# Designing a minibinder for a Maritimibacter STAS/SEC14 protein

The target is a STAS/SEC14 domain-containing protein from Maritimibacter.

Target sequence: MIDTKLIGTTMTLTLDGVVEAQDVRATHEALETAFLGQSNLNLVVDMSDWTDMTEDAIHEDMALELKLLGKLGRIDRIALISDKNWIGAVANLFEPWLPGTEMCRFTTAARDEAQTWAMHKKDAA

Starting binder: NGAASWREYVKSVAREMVRRIKPIIADLQAQIDALDPGDTGERADLEQGKWIFEPALDQLQQYLKQ

Predicted structure:
């Protein structure tokens, strides 16, 4: 399951249990809708309660990520919340196509810090 | 012809991702092979990472056959 919540320009994706292909499709639809209302977004990907993905979900997610290439420049910050040893490899895989995006990894103990960081605007008041 | 140019760009990204995923899978396997027998939690975590990247690689390769 993936729950999506948009607060201002920050979308939080909360993964819970097993992620299926329909969850991935719904999440990408929510992202597309958010981009209709906002010029730029921040993302929080909370994997704290995530346990697995179906093979079909992995296939669908990769296919949909390729379709988002044209919008990657409209993502300002990505907070990844996970204790998984391999999450750094995920971040490194996408980094070449996110040169204007700040990406930061947080442990599951630091979920509140991750939210605050992703929502923080660089103001020169 | 922006549509054809965009399709070739997306294919070039997919090819580069394939090149990057293969060593990621190999590195995860090397980390698994280096674990002490008692590191069962870390082994399960690394095995899960490998299992995520393998179908992702397959999808990219299927995309490139189109």
């Amino acid at each position: 399951m993936i729950d999506t919540k948009l607060i201002g320009t920050t979308m939080t994706l909360t993964l819970d249990g097993v992620v299926e292909a329909q969850d991935v499709r719904a999440t990408h639809e929510a992202l597309e809708t958010a981009f209709l209302g906002q010029s730029n977004l921040n993302l929080v990907v909370d994997m704290s309660d995530w346990t697995d993905m179906t093979e079909d979900a992995i296939h669908e997610d990769m296919a949909l990520e390729l379709k988002l290439l044209g919008k990657l420049g409209r993502i300002d910050r990505i907070a990844l919340i996970s204790d998984k040893n391999w999450i750094g490899a995920v971040a490194n895989l996408f980094e070449p196509w996110l040169p204007g995006t700040e990406m930061c990894r947080f442990t599951t103990a630091a979920r509140d810090e991750a939210q605050t960081w992703a929502m923080h605007k660089k103001d020169a008041a | 012809n922006g549509a054809a140019s965009w399709r070739e760009y997306v294919k070039s990204v997919a090819r580069e991702m394939v090149r990057r995923i293969k060593p990621i899978i190999a590195d995860l396997q090397a980390q698994i092979d280096a674990l002490d027998p008692g590191d069962t939690g870390e082994r399960a975590d690394l095995e899960q990472g490998k299992w995520i990247f393998e179908p992702a690689l397959d999808q990219l390769q299927q995309y490139l056959k189109q």

All structures and binding effects described here are computed, not measured.

## The binder's first helix

What happens if we change K to E at position 22, in the binder's first helix? Predicted binding is essentially unchanged. Neither side chain keeps steady contact with the target, which probably explains why reversing the charge matters so little. The starting design remains the running best.

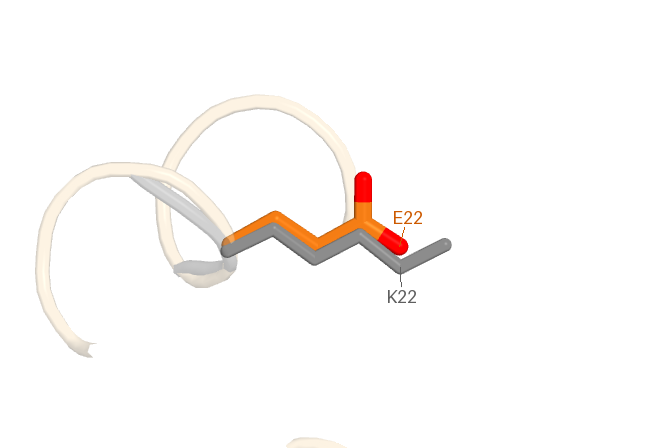
K to E at position 22, with the old side chain in gray and the new in orange; target residues, blue in other close-ups, are too distant to appear. In every panel, a dashed line is a polar contact in that particular model; the description keeps to bonds found in a majority of the models.

How about W to R at position 6? This too is predicted to leave binding about level, and we keep W. The tryptophan lies against the target's L69 and G70, whereas arginine only grazes L66 and K67. The ring's contacts seem dispensable.

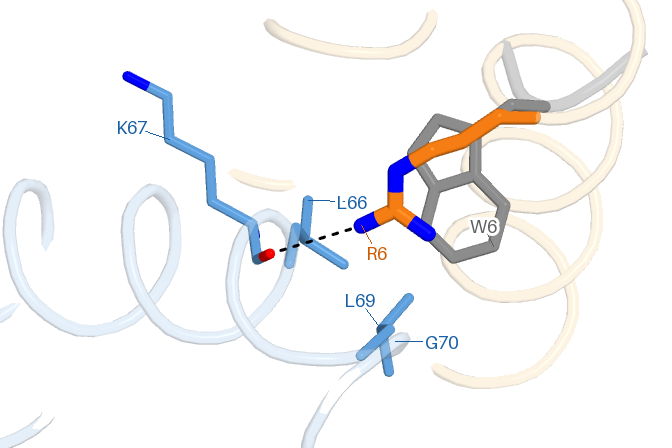
W to R at position 6, with target residues L66, K67, L69 and G70.

## The second helix, around the target's N85 and W86

Does E to L at position 42 make a difference? It is predicted to boost binding, and this design becomes the running best. Both side chains merely brush the target's N85, although the binder's R20 now reaches the target's L93. Shedding a charge or favoring the helix might help, but the local contacts don't explain the gain.

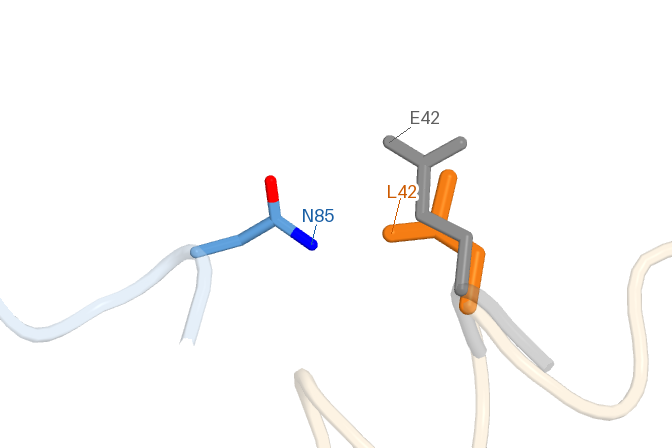
E to L at position 42, beside the target's N85.

What if we shorten I to V at position 52? The prediction hardly moves, so I stays. Isoleucine nestles among the target's W50, M53, I58 and W86. Valine keeps only the two tryptophans, and the binder's R20 slips off L93. A smaller hydrophobic side chain apparently suffices.

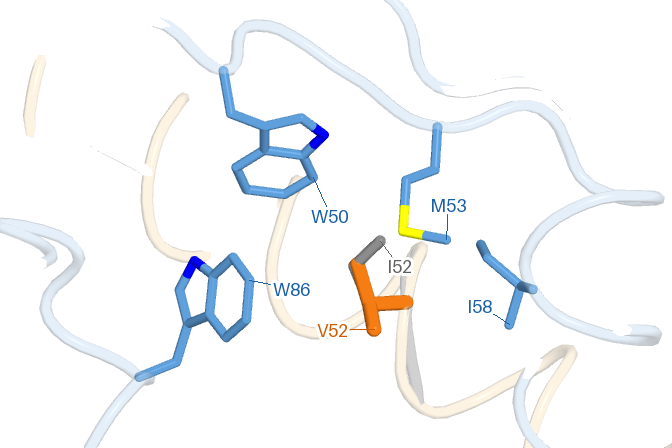
I to V at position 52, with target residues W50, M53, I58 and W86.

And I to H at the same position? That mutation is predicted to diminish binding and is dropped. Histidine touches the target's I58 and W86 but loses W50 and M53, while the binder's W51 loses a hydrogen bond to the M53 backbone. Valine also gives up M53, so the likelier trouble is a polar ring in a greasy patch, or the loss of W50.

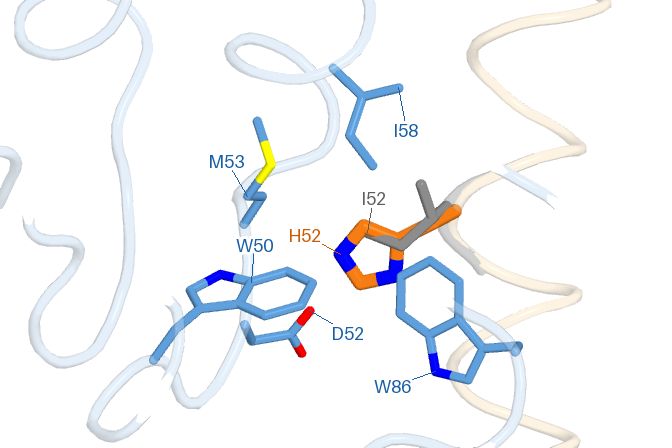
I to H at position 52, with target residues W50, D52, M53, I58 and W86.

What comes of trimming L to A at position 46? Binding is predicted to hold steady, and the running best stands. Leucine only skims the target's N85, and alanine has no lasting contact, so there was probably little to lose.

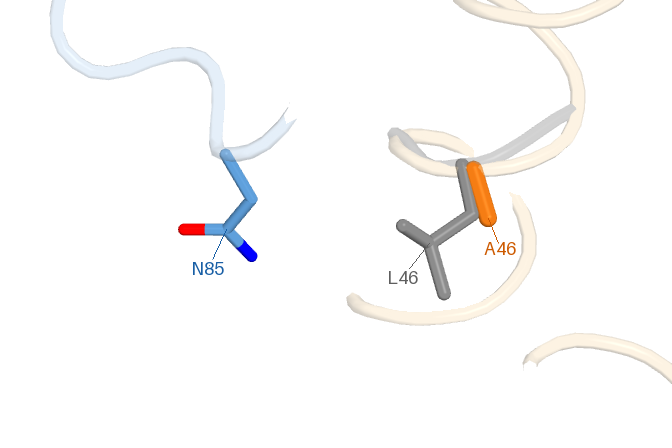
L to A at position 46, near the target's N85.

## Across the face of both helices

Back in the first helix, what does V to F at position 10 do? It is predicted to diminish binding sharply, and we retain V. Valine sits against the target's L66 and L69. With phenylalanine, no reliable bound arrangement emerges, so we can only infer that a broad, rigid ring fits poorly there.

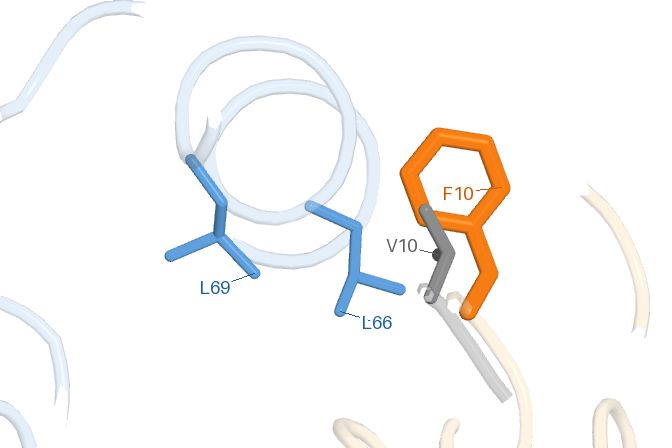
V to F at position 10, with the target's L66 and L69.

What about G to L at position 49, in the second helix? The mutation is predicted to diminish binding greatly and is set aside. Glycine lies just within reach of the target's W86. The leucine design cannot be placed with confidence, but crowding is a plausible cause, since glycine lets a helix approach more closely than any side chain would.

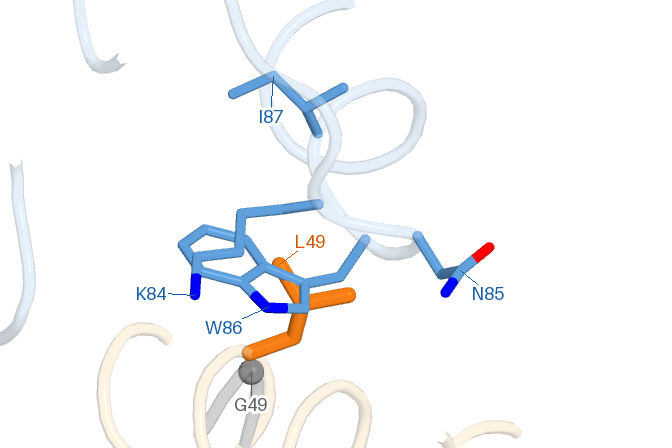
G to L at position 49, overlaid on the earlier design's pose, with target residues K84, N85, W86 and I87.

Further along that helix, how does Q to Y at position 59 fare? Tyrosine is predicted to boost binding, giving us a new running best. It keeps glutamine's contacts with the target's H59 and M62 and adds A63. The binder's A56 also meets M62, while its L60 leaves L66. The ring probably covers more of this largely hydrophobic helix surface.

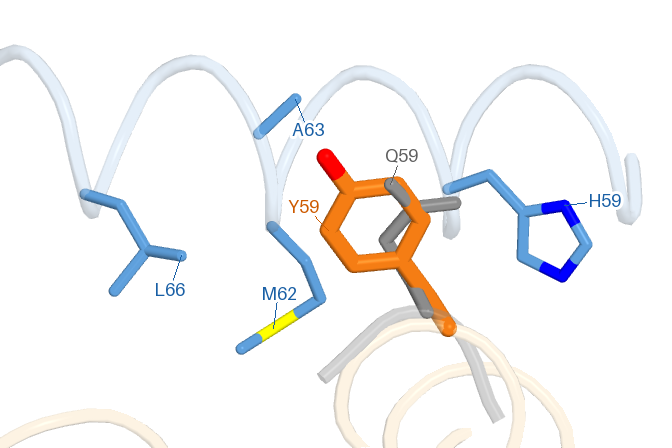
Q to Y at position 59, with target residues H59, M62, A63 and L66.

What follows from I to F at position 24, in the first helix? It is predicted to diminish binding, so we keep I. Either residue rests on the target's A89, but the surroundings shift. The binder's F53 gains the target's W86 and L93, while its M17 and I21 both lose L93 and its D45 loses a hydrogen bond to N85. The ring seems to unsettle its neighbors.

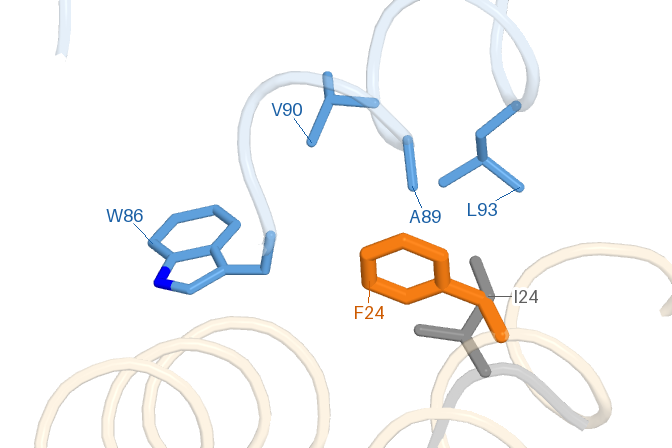
I to F at position 24, with target residues W86, A89, V90 and L93.

Returning to position 49, what do we get from G to A? This mutation is predicted to diminish binding, though less than leucine, and G stays. Alanine presses on the target's W86, but the binder's D45 loses its packing against K84 and its hydrogen bond to the N85 backbone. The binder's M17 also leaves L93. Even a methyl group may wedge the surfaces apart, so an extra contact need not help.

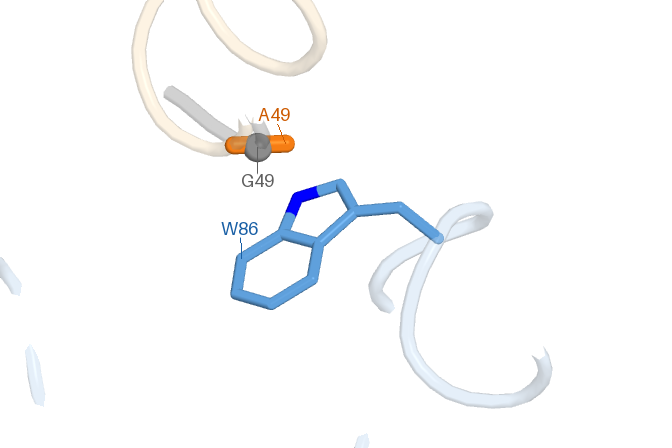
G to A at position 49, beside the target's W86.

Does Y to F at position 63, near the end of the second helix, matter? Predicted binding is much the same, and we keep Y. Both rings lie against the target's L66, suggesting that the hydroxyl contributes little.

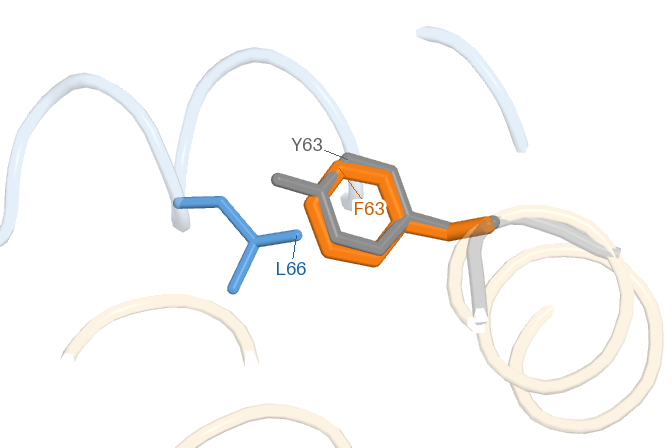
Y to F at position 63, with the target's L66.

## Along the target's K84–W86 stretch and E55–H59 helix

What is the effect of D to T at position 45? The design is predicted to bind less well, so D remains. Aspartate touches the target's K84 and N85 and hydrogen-bonds to both the side chain and backbone of N85. Threonine keeps the K84 contact and a backbone hydrogen bond to W86, but loses N85 entirely. One hydroxyl apparently cannot replace the carboxylate's two oxygens, whose charge also suits the nearby lysine.

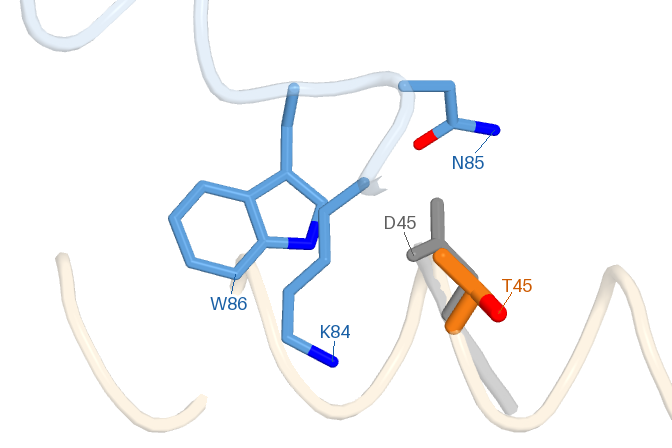
D to T at position 45, with target residues K84, N85 and W86.

What about P to Q at position 55, within the second helix? Glutamine is predicted to boost binding and joins the running best. Like proline, it touches the target's E55 and I58 and makes a backbone hydrogen bond to H59. The changes lie elsewhere: the binder's D45 gains a salt bridge with K84 and another hydrogen bond to W86, and its Q48 hydrogen-bonds to the target's D52. Packing of the binder's R20 on L93 and D45 on N85 is lost. Proline strains helices, so removing it may let this one seat better.

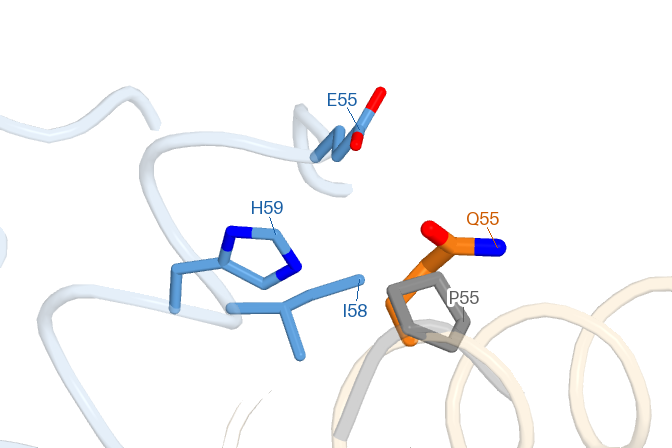
P to Q at position 55, with target residues E55, I58 and H59.

## The first helix, by the target's L69 and W97

How does V to K at position 13 turn out? It leaves predicted binding roughly unchanged and is not carried forward. Lysine keeps valine's contacts with the target's L69 and W97 and adds hydrogen bonds to W97 and the P96 backbone, while the binder's Y9 loses L69. The new bonds may only offset the cost of drawing a charge away from water.

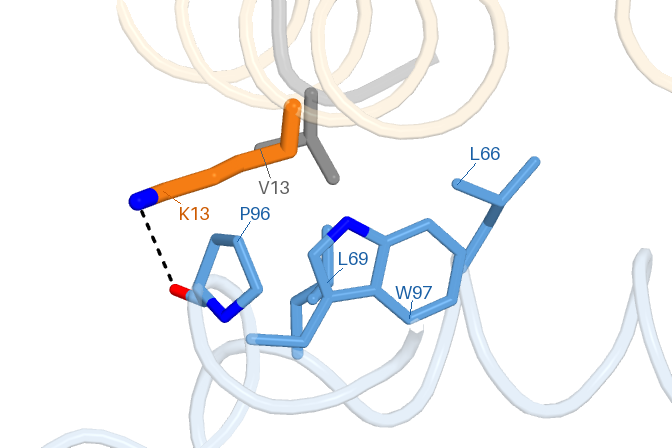
V to K at position 13, with target residues L66, L69, P96 and W97.

And V to R at position 10? The predicted effect is negligible, so V stays. Arginine trades valine's contact with the target's L69 for K67, keeps L66 and hydrogen-bonds to its backbone. The binder's W6 also loses L69. Size alone therefore cannot explain the phenylalanine result; a flexible chain can probably bend away where a ring cannot.

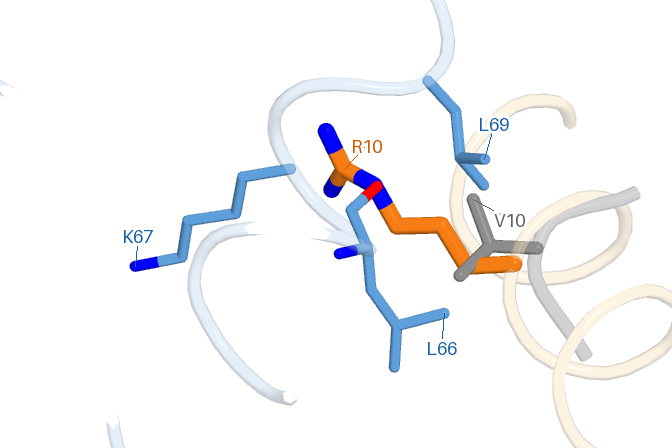
V to R at position 10, with target residues L66, K67 and L69.

## The whole interface

The best design overall carries E to L at position 42, Q to Y at position 59 and P to Q at position 55. It is predicted to bind far better than the starting design, with a confidently modelled interface.

Final binder: NGAASWREYVKSVAREMVRRIKPIIADLQAQIDALDPGDTGLRADLEQGKWIFEQALDYLQQYLKQ

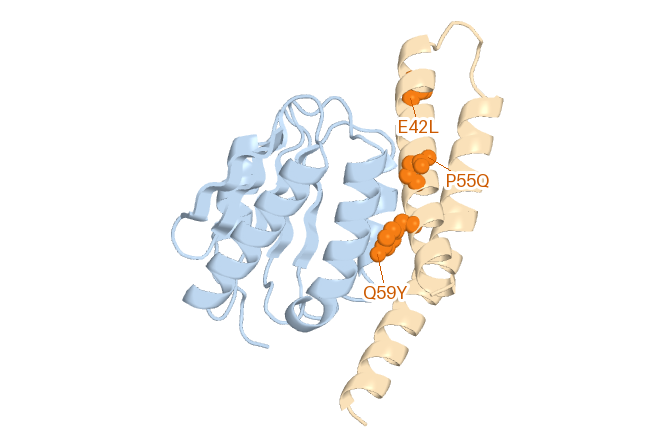
The final complex, with the target in pale blue, the binder in pale orange and the mutated side chains as orange spheres.

What does this target want from a binder? The predictions favor a mostly hydrophobic face with a polar anchor. That anchor is the binder's D45, which together with its Q48 grips the target's K84–W86 stretch and nearby loop. They also favor glycine at binder position 49, an aliphatic residue at 52 against the target's W50 and W86, and tyrosine at 59 over H59, M62 and A63. Glutamine is preferred to proline at 55, and leucine to glutamate at 42.

The binder's M17, I21 and F53 cover the target's A89–W97 region, though none is varied here. Binder positions 6, 13, 22, 46 and 63 tolerate the mutations tried. The predictions argue against phenylalanine at 10 or 24, histidine at 52, threonine at 45 and even a small side chain at 49.